# Redesigning an antibody Fv against a (2Fe-2S)-binding protein

The target is a (2Fe-2S)-binding protein from Sphingomonadales: MTHQSTIESFVAERRLRPICDACVGDYLGLRPEQVAAAANRMARQHALRRFEGRCSGCCTTRIVVEAPLP

The starting antibody Fv is: VH: QVQLVQSGAEVKETGESLNISCKVSGNSFTYYVISWVRQMPGNGLEWMGRINPLYSIINYRPSFQGHVTISADKSTSTAYLQWRSLKASDTAMYYCARLNMPPTGGRDEPEGLDIWGQGTMVTVSS VL: EIVMTQSPLTLPVTPGAPASISCRSSQSLLRSNTPTFLDWYLQKPGQSPQLLIYLVSNRFSGVPDRFSGSGSGTDFTLKISRVEAEDVGVYYCMQRLFTPDFGQGTRLEIK

This is the structural model for those sequences.
Amino acid sequence: MTHQSTIESFVAERRLRPICDACVGDYLGLRPEQVAAAANRMARQHALRRFEGRCSGCCTTRIVVEAPLP
Amino acid sequence: QVQLVQSGAEVKETGESLNISCKVSGNSFTYYVISWVRQMPGNGLEWMGRINPLYSIINYRPSFQGHVTISADKSTSTAYLQWRSLKASDTAMYYCARLNMPPTGGRDEPEGLDIWGQGTMVTVSS
Amino acid sequence: EIVMTQSPLTLPVTPGAPASISCRSSQSLLRSNTPTFLDWYLQKPGQSPQLLIYLVSNRFSGVPDRFSGSGSGTDFTLKISRVEAEDVGVYYCMQRLFTPDFGQGTRLEIK
Repeated sequence: MTHQSTIESFVAERRLRPICDACVGDYLGLRPEQVAAAANRMARQHALRRFEGRCSGCCTTRIVVEAPLP
Repeated sequence: QVQLVQSGAEVKETGESLNISCKVSGNSFTYYVISWVRQMPGNGLEWMGRINPLYSIINYRPSFQGHVTISADKSTSTAYLQWRSLKASDTAMYYCARLNMPPTGGRDEPEGLDIWGQGTMVTVSS
Repeated sequence: EIVMTQSPLTLPVTPGAPASISCRSSQSLLRSNTPTFLDWYLQKPGQSPQLLIYLVSNRFSGVPDRFSGSGSGTDFTLKISRVEAEDVGVYYCMQRLFTPDFGQGTRLEIK
């Protein structure tokens, strides 16, 4: 719960710059699995987008998260 | 450029408290994740824990949990490492180091610990 | 806790010769959908550590191209194609996928 709101805030602050779970975790001090679980929940709720794309963190193609389009 | 400036060397006795600091130059402190790293005499590097001041997230190596406290003061751009009761085995060099978590519009690579403080030598006699 | 084992512990090198430092992790650092969080640091005599390589193979800004990193899973290597006098110091690998752990260090010496 607390992790989900922090991840949501972090992703929203990055606007339209997709980032993978692991890079989110590296910045926030969370394991990639913790981020993935929260991101999957938020994607089902339409609170973020989750797709394959270039991660703005590690600059490789991965499953990434991004804020919803306005 | 960005500098991490640590407080000066300390000579203490066992059982005393201690608070050492890591002051970050510039206005971007809240975007820096600050780690503390110990180097005991003649030994290698040991990660102790870190603080993300923007989100108030603190992570400890379990062996240091409860022995040290990591904190930050955003208004003074300073991270802290604190002991309530020093042990002789706390004699070491202590470094702070940053992971830059850039805001929008900059480079977004998590480049590891790219800037280090000069170190604080702590000597604890029994 | 991940044990990071470096070899050799002491590496004497003739100036201009190549050098290679091994780092092995006690658990795989490979995760699906995850970069490999393995970095390399150099601590020159009397100095603070400095970042050399991040995420296995990326040179940090200002690091000469004679330094390169490689590896996957449990086995990682730092190479210096031509050692110079300024390269003397202790080299550490560090994983940051879990609670971060440093290797024990490799002391590079000029002989």

Every structure and every change in binding described here is a computed prediction, not a measurement.

## Variant 1: tryptophan in place of H:Arg50

In the starting design, our first baseline, H:Arg50 of CDR-H2 hydrogen-bonds to the backbone of target Asp26 and Tyr27. (H: and L: mark the heavy and light chains, each numbered sequentially; target residues have no prefix.)

With tryptophan, the antibody is predicted to bind far worse, and no reliable bound structure emerges. A rigid indole probably cannot reach the backbone carbonyls as arginine's long, donor-rich side chain does.

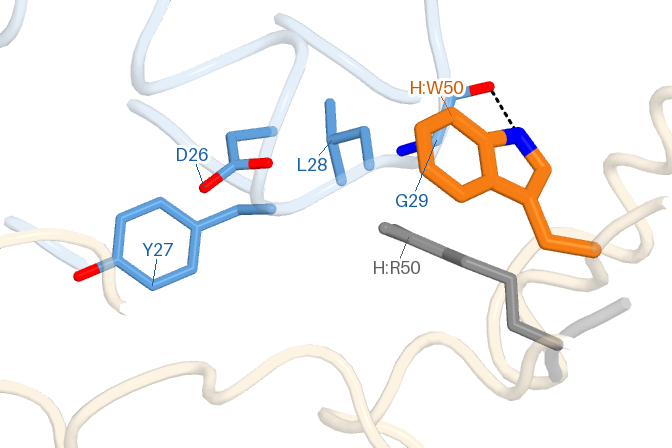
Tryptophan (orange) in place of H:Arg50 (gray), with target Asp26, Tyr27, Leu28 and Gly29 (blue). Throughout, dashed lines are the polar contacts of just the one model drawn; the text counts only contacts that most of the models share.

## Variant 2: lysine in place of H:Arg50, alanine in place of L:Pro35

Lysine keeps the charge of the backbone-binding arginine. Alanine removes a CDR-L1 proline ring that rests against Ala22, Cys58 and Arg62.

The pair is predicted to bind much worse and cannot be placed with confidence. Charge alone may not substitute for arginine's hydrogen bonds, though losing the proline could also be responsible.

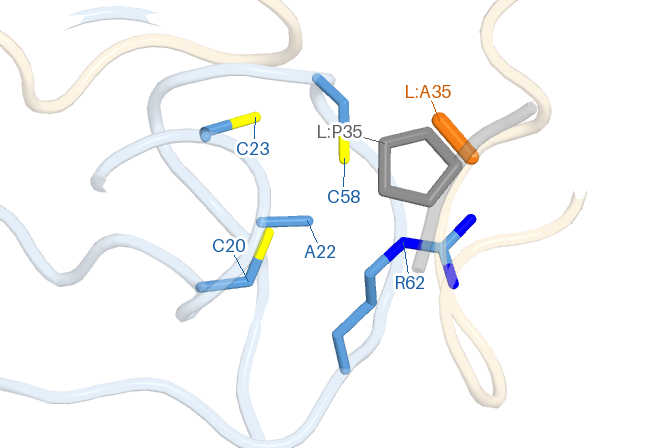
Alanine in place of L:Pro35, overlaid on the baseline pose near target Ala22, Cys58 and Arg62.

## Variant 3: phenylalanine in place of H:Asn52, aspartate in place of L:Thr34

H:Asn52 in CDR-H2 hydrogen-bonds to the Tyr27 backbone. L:Thr34 in CDR-L1 touches Ala22 and bonds to Arg62 through its own backbone.

This variant is predicted to bind worse. Its contacts are uncertain, but either a bulky ring in a small polar site or a charge beside nonpolar Ala22 could be costly.

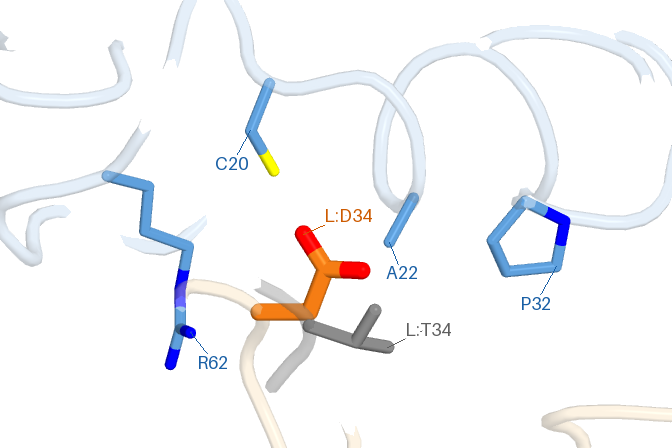
Aspartate in place of L:Thr34, overlaid on the baseline pose near target Ala22 and Arg62.

## Variant 4: aspartate in place of H:Asn59

H:Asn59 in CDR-H2 hydrogen-bonds to the backbone of Gly29, in a target loop. Aspartate has almost the same shape.

The replacement is predicted to bind far worse, with no dependable pose. Aspartate lacks the amide's hydrogen-bond donor and would probably point a negative charge at a carbonyl oxygen.

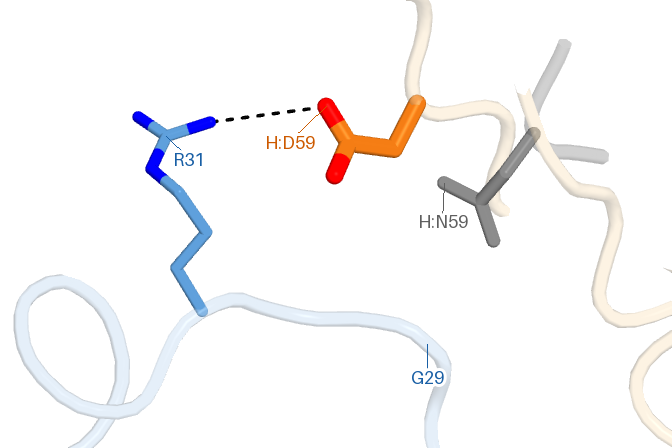
Aspartate in place of H:Asn59, with target Gly29 and Arg31.

## Variant 5: leucine in place of H:Arg50, lysine in place of H:Gly105

H:Arg50 holds the Asp26 and Tyr27 backbone, whereas H:Gly105 in CDR-H3 only grazes Arg17.

Predicted binding is much worse, and the complex is unresolved. Leucine's side chain cannot hydrogen-bond, and lysine may add repulsion from Arg17.

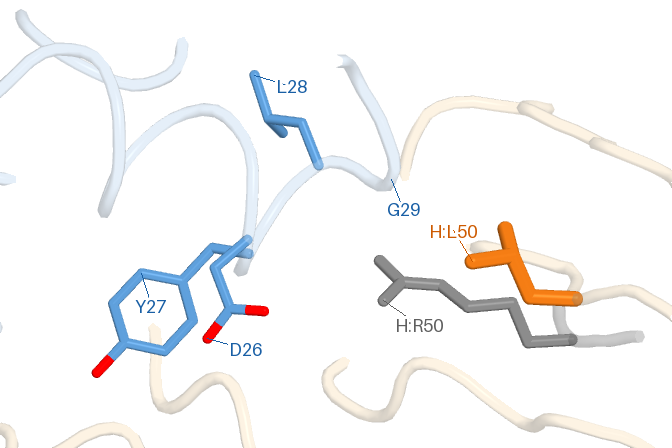
Leucine in place of H:Arg50, with target Asp26 through Gly29.

## Variant 6: serine in place of H:Tyr55, tyrosine in place of L:Arg31

H:Tyr55 in CDR-H2 lies against Thr6, Phe10 and Leu28 and hydrogen-bonds to Glu13. L:Arg31 in CDR-L1 forms a salt bridge with Glu33.

The result is predicted to bind far worse and has no trustworthy pose. Losing the ring's packing, the charge pair or both is the likely cause.

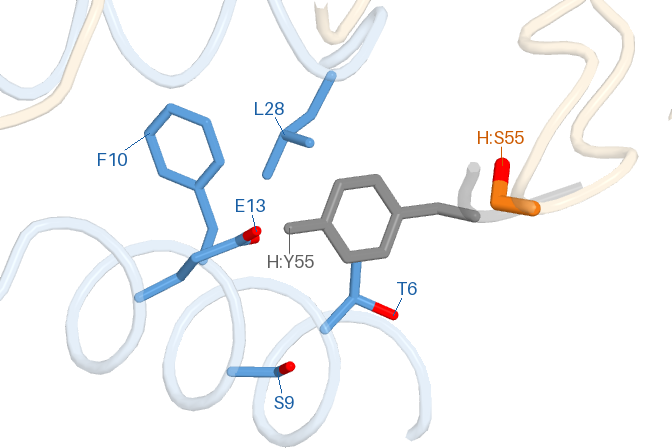
Serine in place of H:Tyr55, overlaid on the baseline pose near target Thr6, Phe10, Glu13 and Leu28.

## Variant 7: glycine in place of L:Thr99

L:Thr99 sits in CDR-L3 and makes no consistent contact with the target.

With glycine, the antibody is predicted to bind better, and this becomes the baseline. Glycine makes no consistent contact either, but the heavy chain's contacts shift. H:Val33, H:Asn52 and H:Tyr55 gain packing against Tyr27, while H:Met101 leaves Phe10 and H:Pro102 leaves Tyr27. A more flexible CDR-L3 may let neighboring loops settle differently around Tyr27.

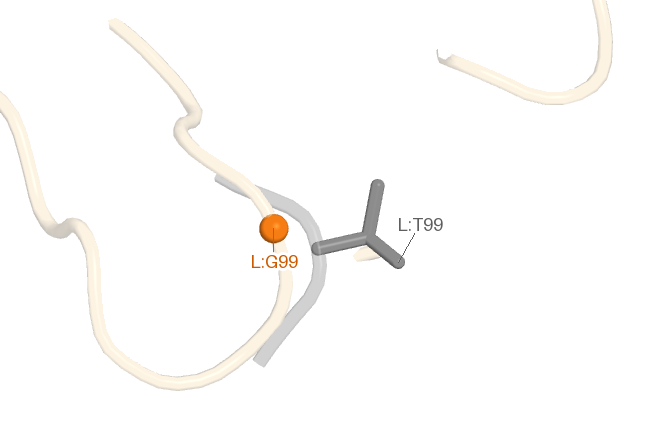
Glycine in place of L:Thr99, with no target residue close enough to draw.

## Variant 8: glycine in place of H:Asn59, tyrosine in place of H:Pro103

In the new baseline, H:Asn59 just brushes Gly29. H:Pro103 in CDR-H3 sits against Phe10 and Glu13, and its backbone bonds to Arg17.

This combination is predicted to bind much worse, leaving no clear pose. Tyrosine may crowd the target helix or reshape CDR-H3, while glycine removes the amide near Gly29.

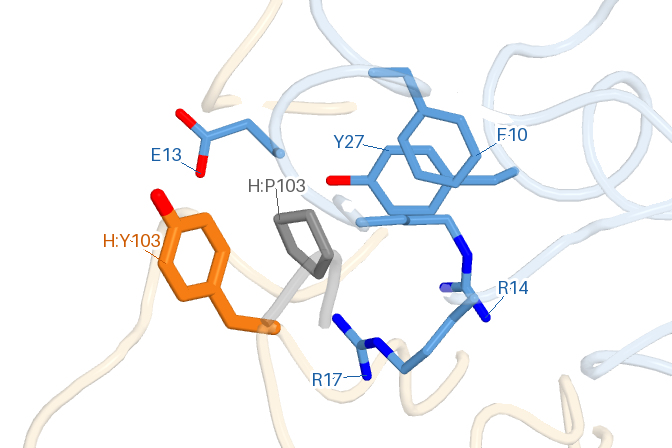
Tyrosine in place of H:Pro103, overlaid on the baseline pose near target Phe10, Glu13 and Arg17.

## Variant 9: phenylalanine in place of H:Arg50, aspartate in place of L:Pro35

H:Arg50 still bonds to the Asp26 and Tyr27 backbone, and L:Pro35 still meets Ala22, Cys58 and Arg62.

The prediction is for far worse binding, without a settled structure. Phenylalanine offers no side-chain donor, and aspartate may be hard to bury where proline fits.

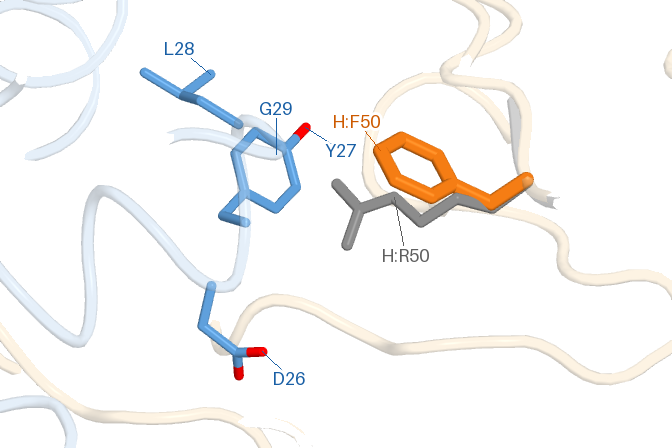
Phenylalanine in place of H:Arg50, overlaid on the baseline pose near target Asp26 and Tyr27.

## Variant 10: serine in place of L:Thr34, tyrosine in place of L:Phe37

Both CDR-L1 residues touch Ala22. L:Thr34 also makes its backbone bond to Arg62, and L:Phe37 reaches Cys23 and Asp26.

Although only a methyl is removed and a hydroxyl added, the variant is predicted to bind far worse. No reliable pose shows why; lost methyl packing and a buried hydroxyl are both plausible.

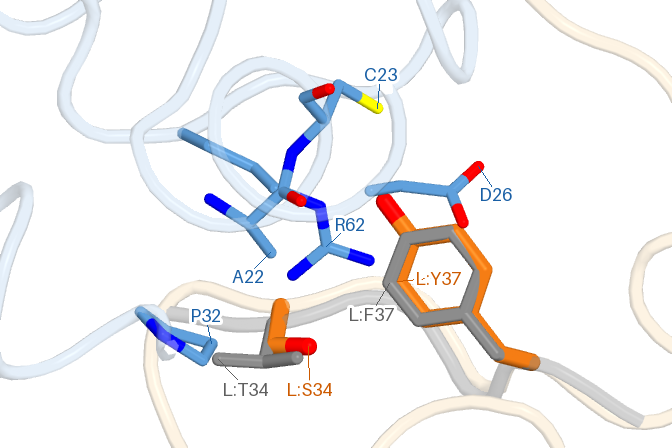
Serine in place of L:Thr34 and tyrosine in place of L:Phe37, with target Ala22, Asp26 and Arg62.

## Variant 11: glutamate in place of H:Gly105, tyrosine in place of L:Arg31

H:Gly105 skims Arg17. L:Arg31 pairs with Glu33 but also lies near the like charge of the target's own Arg31.

Together the replacements are predicted to bind much worse, and their contacts are unclear. Both variants with this tyrosine fare poorly, suggesting that the salt bridge matters, although neither isolates it.

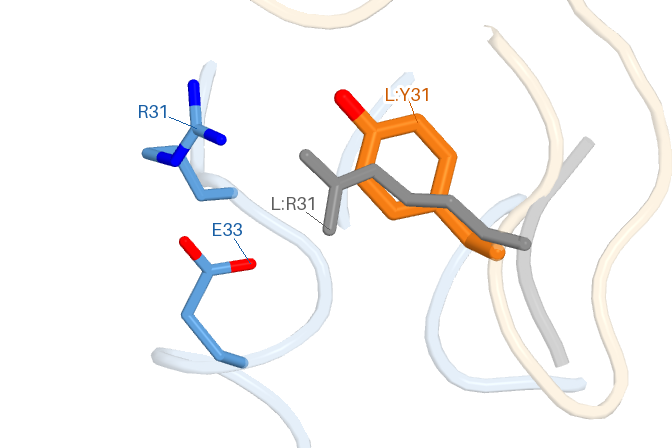
Tyrosine in place of L:Arg31, with target Arg31 and Glu33.

## Variant 12: glycine in place of H:Pro110, arginine in place of H:Glu111

In CDR-H3, H:Pro110 rests on Gly57, while H:Glu111 has no lasting target contact.

This variant is predicted to bind far better, and both replacements join the baseline. H:Gly110 makes no stable contact and H:Arg111 only grazes Gly57, so direct contacts do not explain the gain. A freer backbone, the charge reversal or both may help the loop fit.

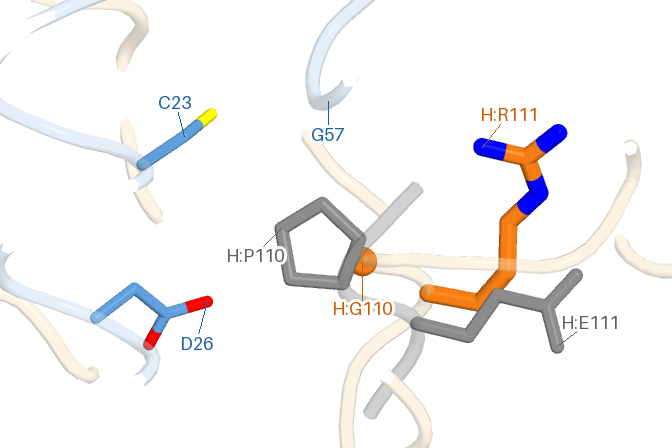
Glycine in place of H:Pro110 and arginine in place of H:Glu111, with target Cys23, Asp26 and Gly57.

## Variant 13: methionine in place of H:Asn52, phenylalanine in place of H:Met101

H:Asn52 and CDR-H3's H:Met101 both lie against Tyr27, and the asparagine also bonds to its backbone.

The variant is predicted to bind about as well, so the baseline stays. H:Met52 contacts Phe10 and Leu28, and H:Phe101 contacts Phe10 and Tyr27. H:Leu99 and H:Glu109 gain contact with Tyr27, but H:Tyr31 and H:Tyr55 lose interactions with it, and H:Asn59 loses its Gly29 bond. Gains and losses appear to cancel.

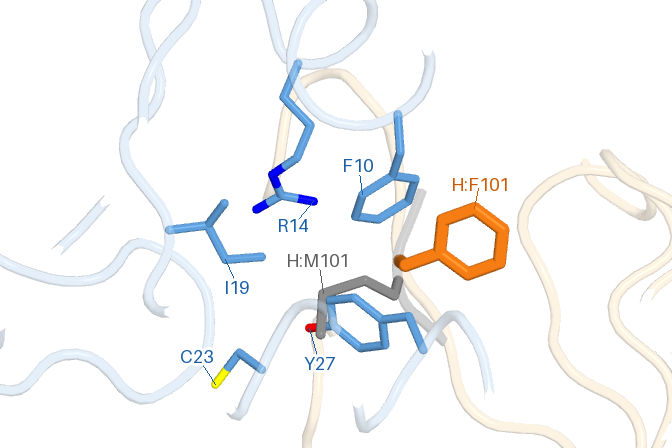
Phenylalanine in place of H:Met101, with target Phe10, Arg14 and Tyr27.

## Variant 14: methionine in place of H:Val33, valine in place of H:Leu99

H:Val33 in CDR-H1 touches Tyr27, and H:Leu99 in CDR-H3 touches Asp26.

Binding is predicted to be far worse. Methionine still meets Tyr27, but the shorter valine loses Asp26. H:Arg50 also loses its bonds to the target backbone, and H:Asn52 its packing against Tyr27. Either size change may disturb these neighbors.

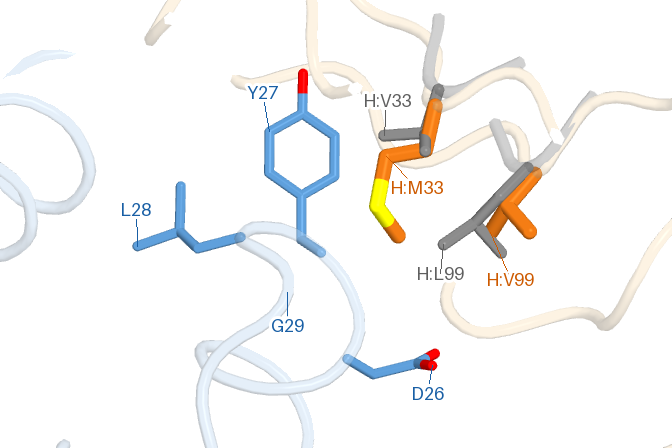
Methionine in place of H:Val33 and valine in place of H:Leu99, with target Asp26 and Tyr27.

## Variant 15: histidine in place of H:Asn59, arginine in place of L:Asn33

Both asparagines bond to target backbone: H:Asn59 at Gly29, and CDR-L1's L:Asn33 at Ile63, a strand residue it also packs against.

The pair is predicted to bind much worse, with no convincing pose. The larger side chains may not fit where a compact amide reaches the backbone.

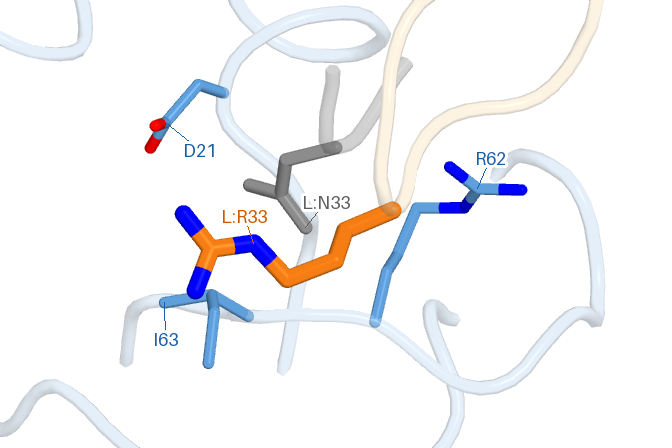
Arginine in place of L:Asn33, overlaid on the baseline pose near target Asp21, Arg62 and Ile63.

## Variant 16: methionine in place of H:Asn52, alanine in place of L:Asn33

H:Asn52 packs against Tyr27 and bonds to its backbone, as L:Asn33 does with Ile63.

This design is predicted to bind far worse. Methionine again meets Phe10 and Leu28, while alanine gives up Ile63 and bonds to Arg62 through its backbone. Among other shifts, H:Pro102 loses its bond to Arg14. Variant 13 tolerates the methionine, which points toward the alanine, although H:Phe101 may compensate there.

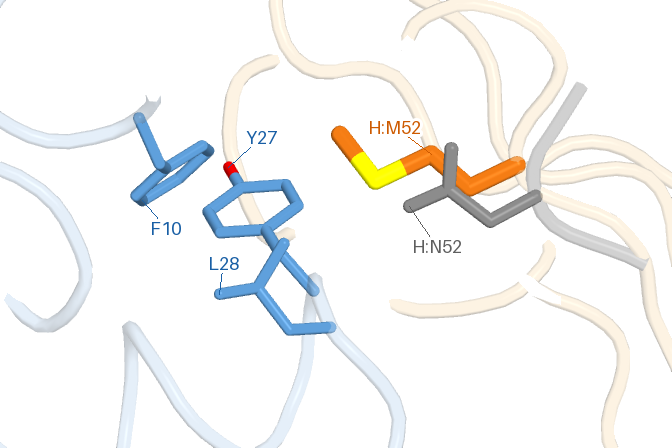
Methionine in place of H:Asn52, with target Phe10, Tyr27 and Leu28.

## Variant 17: leucine in place of L:Phe37

The ring of L:Phe37 lies against Ala22 and Asp26 on a target helix.

Predicted binding is essentially unchanged, and the baseline keeps phenylalanine. Leucine makes only glancing contact with Asp26, suggesting that a smaller nonpolar side chain suffices here.

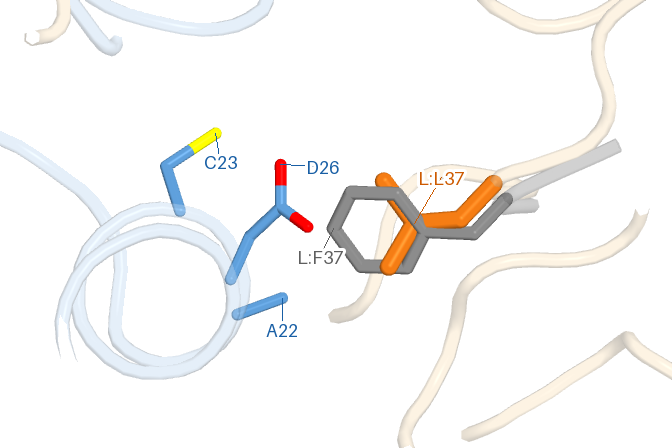
Leucine in place of L:Phe37, with target Ala22, Cys23 and Asp26.

## Variant 18: leucine in place of H:Arg50

This time the arginine that bonds to the Asp26 and Tyr27 backbone becomes leucine with no accompanying replacement.

The antibody is predicted to bind far worse. Leucine merely brushes Gly29, and Tyr27 trades interactions with H:Tyr31, H:Asn52 and H:Tyr55 for others in CDR-H3. Arginine's hydrogen bonds probably hold this part of the target against CDR-H1 and CDR-H2.

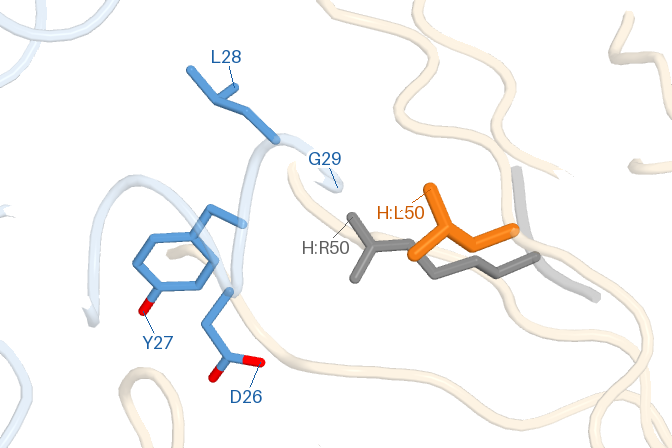
Leucine in place of H:Arg50, with target Asp26, Tyr27 and Gly29.

## The resulting design

The best design is variant 12, with glycine in place of L:Thr99, glycine in place of H:Pro110 and arginine in place of H:Glu111. It is predicted to bind far better than the start, through a confidently modelled interface.

Its sequence is: VH: QVQLVQSGAEVKETGESLNISCKVSGNSFTYYVISWVRQMPGNGLEWMGRINPLYSIINYRPSFQGHVTISADKSTSTAYLQWRSLKASDTAMYYCARLNMPPTGGRDEGRGLDIWGQGTMVTVSS VL: EIVMTQSPLTLPVTPGAPASISCRSSQSLLRSNTPTFLDWYLQKPGQSPQLLIYLVSNRFSGVPDRFSGSGSGTDFTLKISRVEAEDVGVYYCMQRLFGPDFGQGTRLEIK

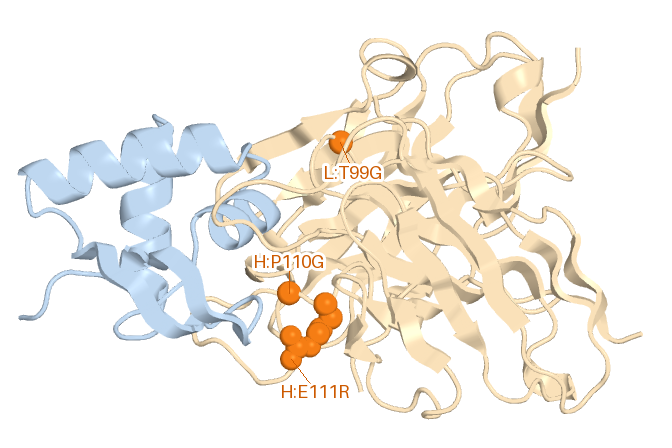
The final complex, with the target pale blue, the antibody pale orange and side chains that differ from the start as orange spheres.

## What this target wants from a binder

The predictions favor hydrogen-bond donors facing the target backbone from Asp26 to Gly29. Single replacements support H:Arg50 and H:Asn59 most clearly: avoid aromatic or aliphatic residues at the first and an acid at the second. Around them, H:Val33, H:Asn52, H:Tyr55 and H:Met101 enclose Tyr27, while H:Leu99 and a salt bridge from L:Arg96 engage Asp26.

Paired replacements suggest, less firmly, keeping an aromatic ring at H:Tyr55, a positive charge at L:Arg31 for Glu33, a small amide at L:Asn33 for Ile63, and compact packing from L:Thr34 and L:Pro35. They also caution against resizing H:Val33 and H:Leu99 together. L:Phe37 can be aromatic or aliphatic, and extra nonpolar contact with Phe10 brings no net predicted gain in the combinations tried.

The predicted improvements come from CDR-L3 and CDR-H3 positions with little direct target contact. They favor L:Gly99, and H:Gly110 together with H:Arg111, while the residues that grip the target backbone stay intact.